An arginine on one of the target's strands stands out at this site, where it pairs with acidic side chains from the first helix of a 70-residue minibinder. The target is a gamma-glutamylcyclotransferase AIG2-like domain-containing protein from Rubrobacteraceae.

Target sequence: MGTNHPVAATFGMFFYGTLKRGQRNHGYCRGALEVRGATVRGSLYDLPEGYPALVVPENNILTVGTADPVRDAGADLGAGWKKTPAPEAPTVFGELYVFDDAAERLPAIDSLEGFAPGDPTSPYRRVLVPARTDGSTTAAWAYVASETRGRHLPGGRWPA

Starting binder: MKEEYKISVKGVSEEKKDEIAEEAVKALVEIGLVNVTVEKRGDELVFIGEKESSEQIKRIAEVIKEELEN

Co-folded model of the target and the binder:
Amino acid sequence: MGTNHPVAATFGMFFYGTLKRGQRNHGYCRGALEVRGATVRGSLYDLPEGYPALVVPENNILTVGTADPVRDAGADLGAGWKKTPAPEAPTVFGELYVFDDAAERLPAIDSLEGFAPGDPTSPYRRVLVPARTDGSTTAAWAYVASETRGRHLPGGRWPA
Amino acid sequence: MKEEYKISVKGVSEEKKDEIAEEAVKALVEIGLVNVTVEKRGDELVFIGEKESSEQIKRIAEVIKEELEN
């Protein structure tokens, strides 16, 4: 009698701004399987609009999100191993969230964050980057600005 | 369902272990493994991933181990 649905792939998202616990958009994170404190390498800026922007080293961008959220959650990035030097970059503090509902979650948060998949003029990109939690490293999706603007937050925390 | 694979990082600084872990995740993602966690456990880095991926994880981990030894 039961209805069986395919188990959706889990995926990680790193949030550093208004989606964090205690911030005004945290409701968009309802249904997360896990939330942990986390960091990524990058620089954080306080924008006059009242939210932050993250800029990361291009060498840390593992892939860019697409219009296909299910594929993004289980992305097949191709073949080939090559060693890349670790970039020098400041630390940005935020939270790592684990979800299992990419088809609904990613378009909703893409819309909130202003990522337009497939549009090279999009001011924000959803990118896959290494994220560190206490003692662990994993890949996580994060929203990054295409250009630097606003006031640099040298401590890597918003609100500052 | 999840399996662990471990390599030694004895004598490696904590910051260098973090850098190695980030490079490992990058390498794993480049071959299509986006859900592998690399965890620091003392003198070991532990690769935690799906059983179906264990051979690819082992290959990446062993390349990293070999680079540390040289």

All structures and effects on binding described here are computed, not measured. Each variant is compared with the baseline, the best design up to that point.

## Variant 1: position 18

Substituting D to E at position 18 is predicted to weaken binding greatly. Binder D18 forms a salt bridge with that arginine, target R132, whereas the variant cannot be placed reliably. The charge is unchanged, so the extra length may be responsible.

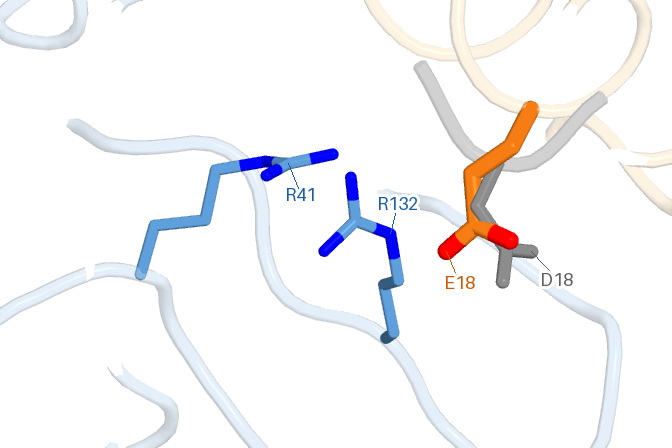
D to E at position 18, with the old side chain gray, the new one orange, and target R41 and R132 blue. Dashes in these pictures mark polar contacts in a single prediction; the description keeps to bonds found in a majority of the models.

## Variant 2: position 29

With V to E at position 29, predicted binding is much weaker. The valine rests against target L62 and L128. No dependable complex emerges with glutamate, plausibly because burying a charge among leucines is costly.

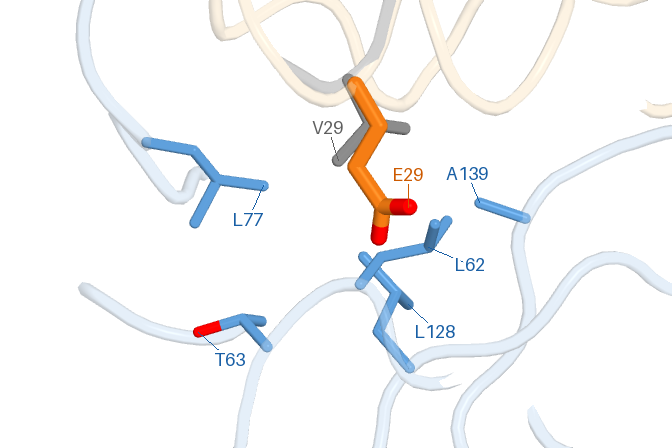
V to E at position 29, overlaid on the earlier pose near target L62 and L128.

## Variant 3: position 25

V to H at position 25 is predicted to be severely damaging. The valine lies on target T137, T138 and A139. The larger, more polar histidine may not fit against this strand, although the variant's placement is uncertain.

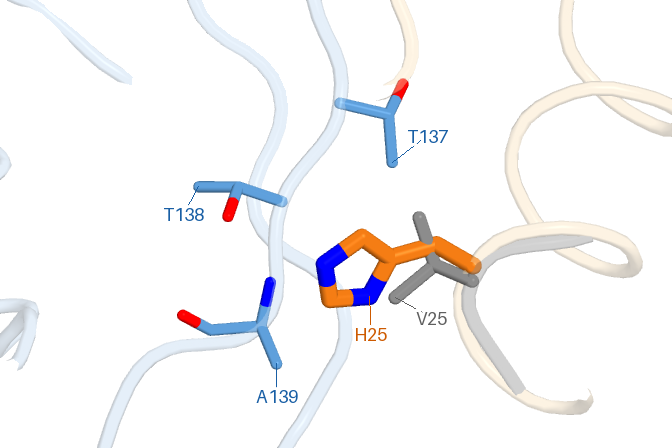
V to H at position 25, overlaid on the earlier pose beside target T137, T138 and A139.

## Variant 4: position 19

E to D at position 19 is predicted to strengthen binding. The glutamate has no stable partner, but aspartate forms salt bridges with target R41 and R132 and touches A86. The shorter side chain appears to position the same charge better. D19 joins the baseline.

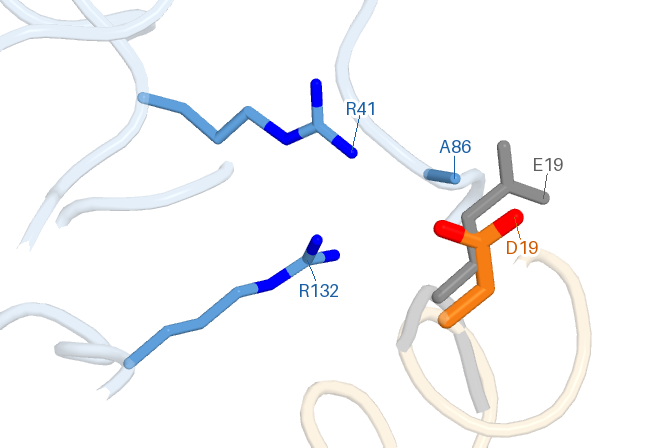
E to D at position 19, with target R41, A86 and R132.

## Variant 5: position 23

Predicted binding is far weaker after E to P at position 23. The glutamate only grazes target T84, yet the variant has no reliable binding mode. Proline lacks an amide hydrogen and probably disrupts the binder's first helix.

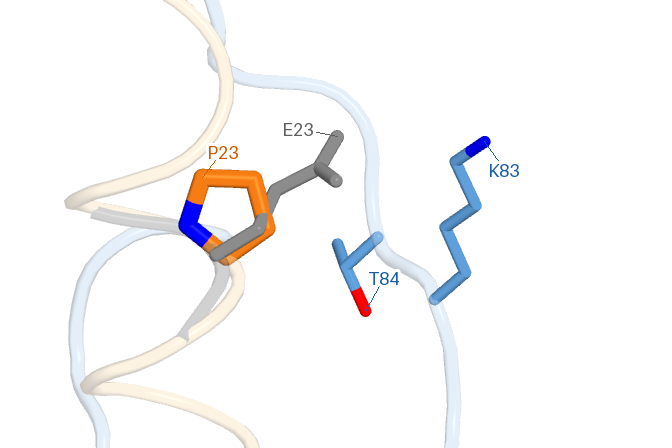
E to P at position 23, near target K83 and T84.

## Variant 6: position 19

D to G at position 19 is predicted to weaken binding. Glycine gives up the salt bridges to target R41 and R132 and the contact with A86, which supports a role for a well-placed carboxylate. The baseline keeps D19.

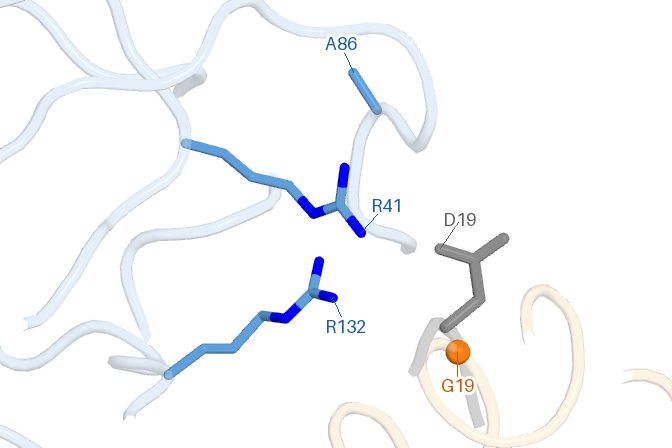
D to G at position 19, with target R41, A86 and R132.

## Variant 7: position 30

E to A at position 30 is predicted to be advantageous. The glutamate touches target W81 and hydrogen-bonds to the target backbone at A79 and K82. Alanine retains only the W81 contact, and binder E23 now also meets that ring. A small, helix-favoring residue may suit the tryptophan better. A30 is carried forward.

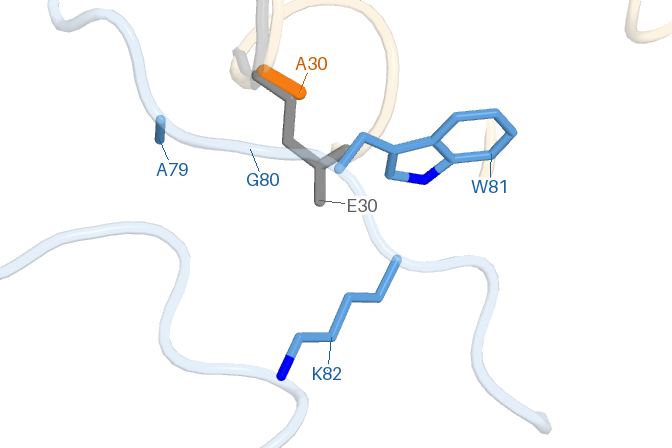
E to A at position 30, beside target A79, W81 and K82.

## Variant 8: position 26

With K to Y at position 26, predicted binding is stronger. Tyrosine preserves the lysine's hydrogen bond to target N60 and its packing against N60 and P130, while exchanging L62 and T84 for P85. Aromatic rings pack well against prolines, which may outweigh losses elsewhere, including the salt bridge from binder D18 to target R132. Y26 enters the baseline.

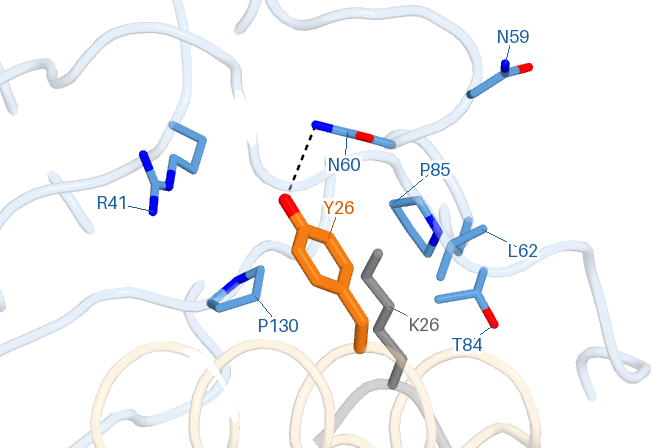
K to Y at position 26, among target N60, L62, T84, P85 and P130.

## Variant 9: position 18

D to K at position 18 is predicted to be highly damaging. The baseline aspartate lies against target R132 and makes a backbone hydrogen bond with it, while lysine scarcely reaches it. Repulsion between positive charges is a likely cause.

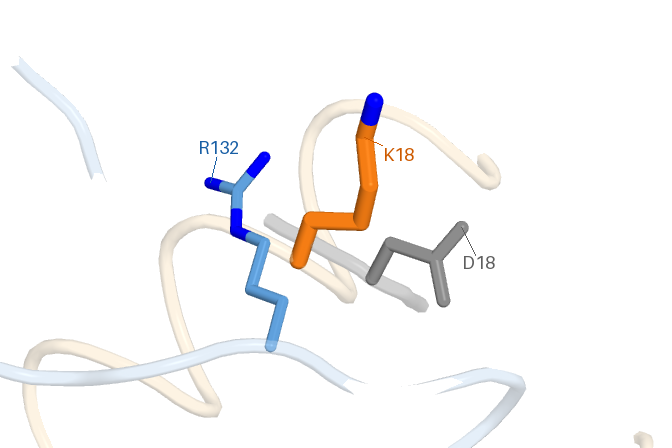
D to K at position 18, next to target R132.

## Variant 10: position 36

V to Y at position 36 is predicted to weaken binding sharply. The valine, in the binder's second strand, pairs backbone to backbone with target A139. Tyrosine makes a backbone hydrogen bond to T138 instead, suggesting that its bulk distorts the strand pairing.

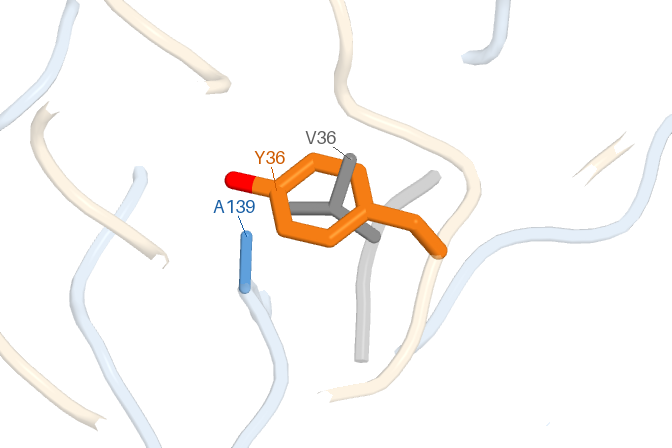
V to Y at position 36, beside target A139.

## Variant 11: position 34

Predicted binding is much weaker with V to L at position 34. This loop valine contacts target L77 and L128 and bonds to the backbone of A75. Leucine keeps L128 but otherwise meets D72 and G74, and binder V29 loses target L62. Even a modest enlargement seems to unsettle the fit.

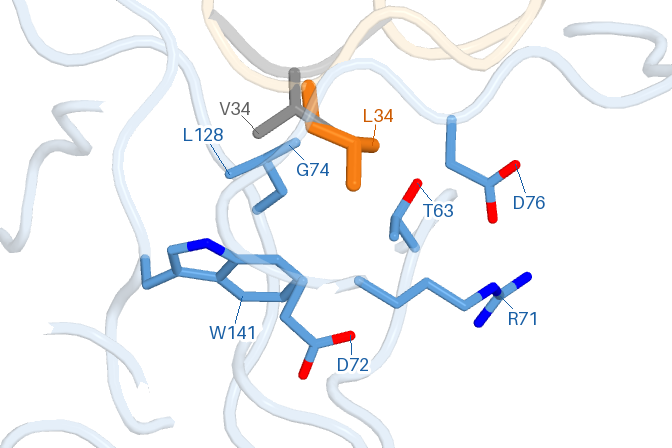
V to L at position 34, with target D72, G74 and L128.

## Variant 12: position 25

V to G at position 25 makes predicted binding far weaker. The baseline valine sits against target P130, T137 and A139, whereas glycine only brushes T137. The binder shifts, and its D19 loses the salt bridges to target R41 and R132. Taken with the histidine variant, this suggests a need for a compact nonpolar side chain.

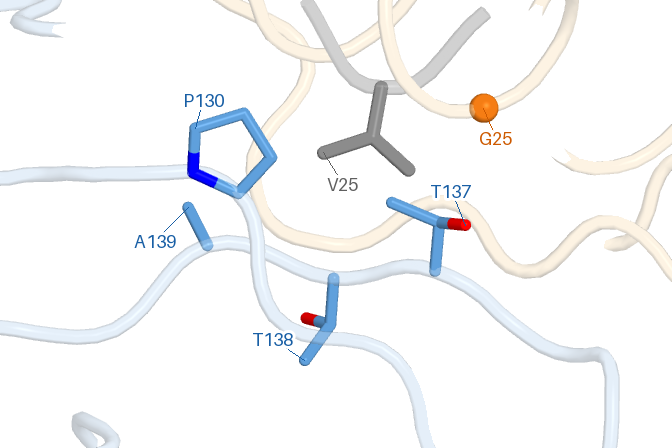
V to G at position 25, with target P130, T137, T138 and A139.

## Variant 13: position 38

V to L at position 38 is predicted to be very damaging. The backbone bond to target T137 survives, so this residue's own contacts do not explain the result. Binder V36 loses its pairing with target A139, which may indicate a disturbance along the strand.

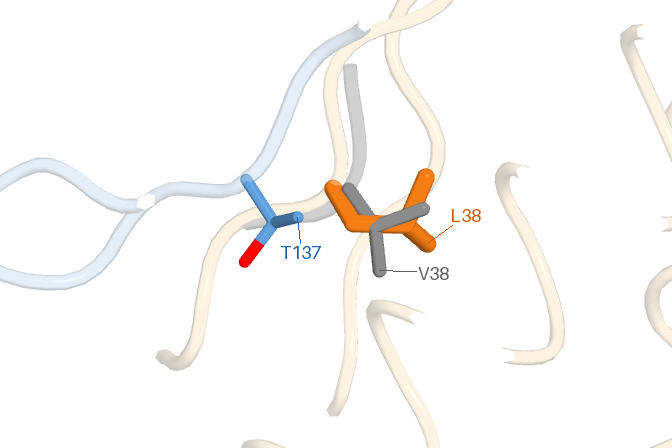
V to L at position 38, next to target T137.

## Variant 14: position 18

D to N at position 18 is predicted to weaken binding substantially. Asparagine still touches target R132 but lacks the backbone hydrogen bond, and binder V36 no longer pairs with target A139. Alongside the glutamate and lysine variants, this suggests that both length and negative charge matter.

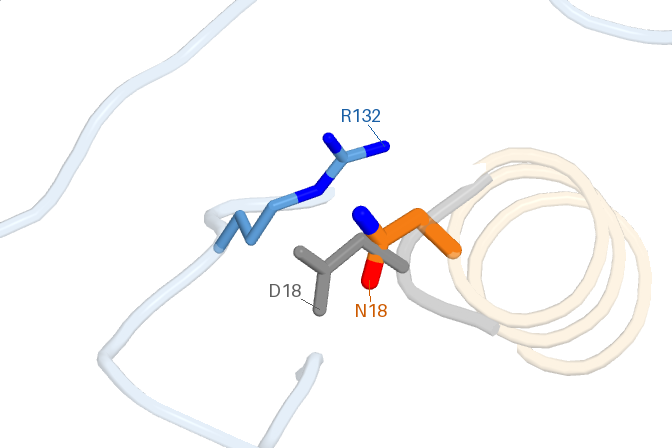
D to N at position 18, beside target R132.

## Variant 15: position 34

After V to K at position 34, predicted binding is far weaker. Lysine keeps target L128, reaches D72 and W141, and bonds to the backbone of G74, but gives up A75 and L77. As with leucine, binder V29 loses target L62, so excess length may be the shared problem.

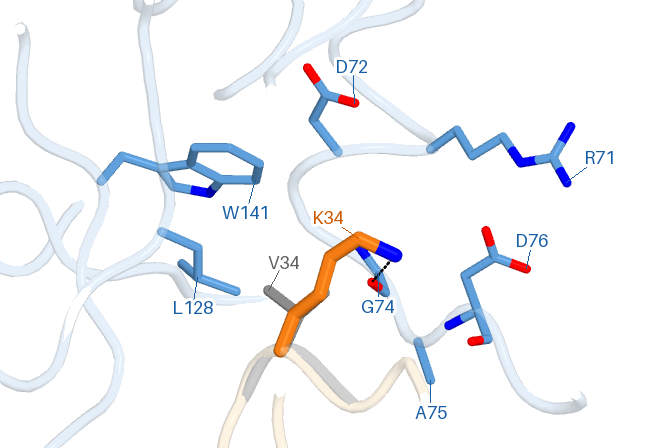
V to K at position 34, among target D72, G74, A75, L128 and W141.

## Variant 16: position 26

Y to L at position 26 is predicted to be strongly damaging. Leucine retains target P85 and P130 and adds L62, but neither touches nor hydrogen-bonds to N60. Aliphatic packing apparently cannot replace a ring with a polar tip.

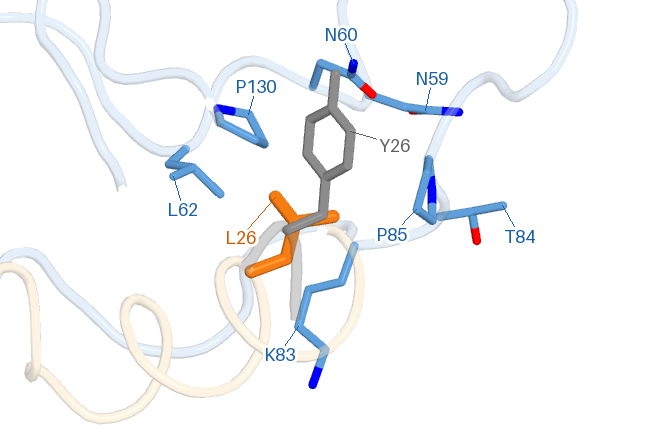
Y to L at position 26, with target N60, L62, P85 and P130.

## Variant 17: position 22

E to L at position 22 is predicted to weaken binding greatly. The glutamate forms salt bridges with target R41 and R132, while leucine contacts only P85 and P130. Binder D19 also loses its bridges to these arginines, suggesting that the acidic residues act together.

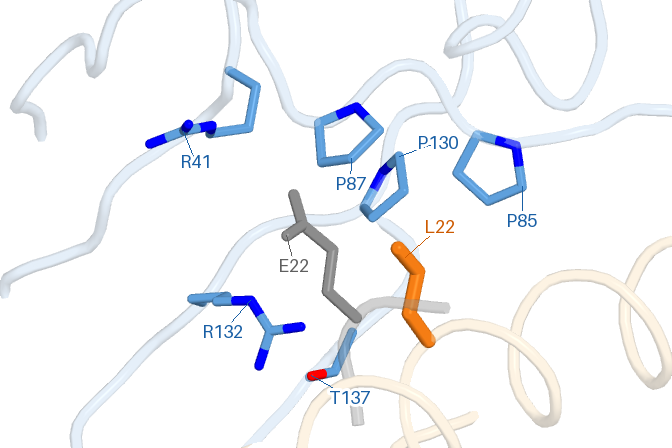
E to L at position 22, with target R41, P85, P130 and R132.

## Variant 18: position 32

With G to I at position 32, predicted binding is much weaker. The glycine shares a backbone hydrogen bond with target L77, and the variant yields no trustworthy arrangement. The binder's loop may need a conformation that a branched residue cannot readily adopt.

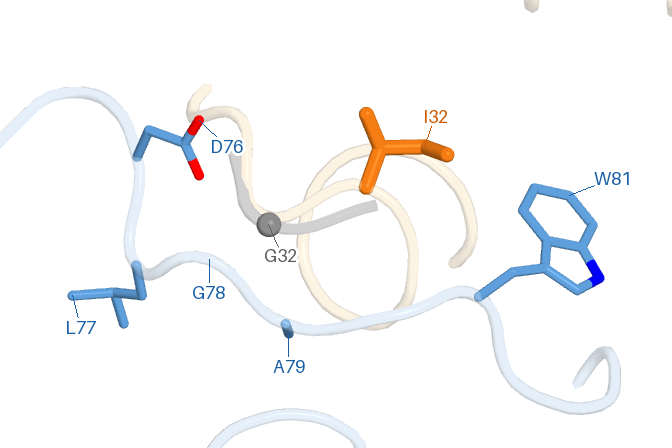
G to I at position 32, overlaid on the earlier pose near target L77, G78 and W81.

## The resulting design

The best design combines E to D at position 19, K to Y at position 26 and E to A at position 30. Its predicted binding is much stronger than that of the starting binder, and its interface is modelled with confidence.

Final binder: MKEEYKISVKGVSEEKKDDIAEEAVYALVAIGLVNVTVEKRGDELVFIGEKESSEQIKRIAEVIKEELEN

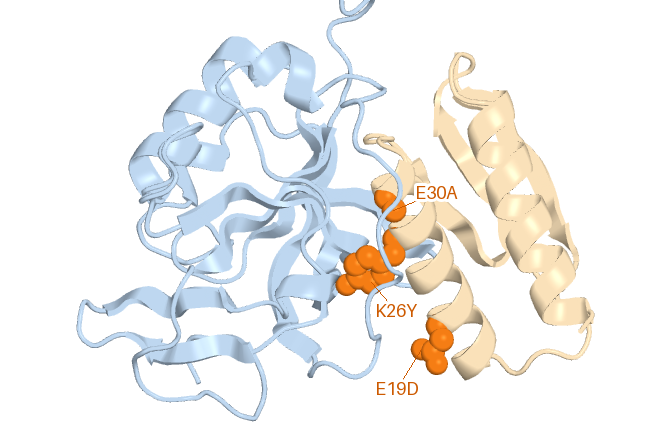
The final complex, with the target pale blue, the binder pale orange and the side chains that differ from the start as orange spheres.

The predictions favor an acidic patch facing target R41 and R132, with aspartate at binder positions 18 and 19 and glutamate at 22. Further along the helix, they favor valines at 25 and 29 for nonpolar packing, a tyrosine at 26 that reaches target N60 while lying against P85 and P130, and alanine at 30 beside target W81.

In the following loop and strand, the modelled interface relies largely on backbone hydrogen bonds, with glycine preferred at binder position 32 and valine at 34, 36 and 38. The predictions argue against enlarging these residues, removing or reversing the acidic patch's charge, lengthening its aspartates, or introducing proline at 23, histidine or glycine at 25, leucine at 26 or a negative charge at 29.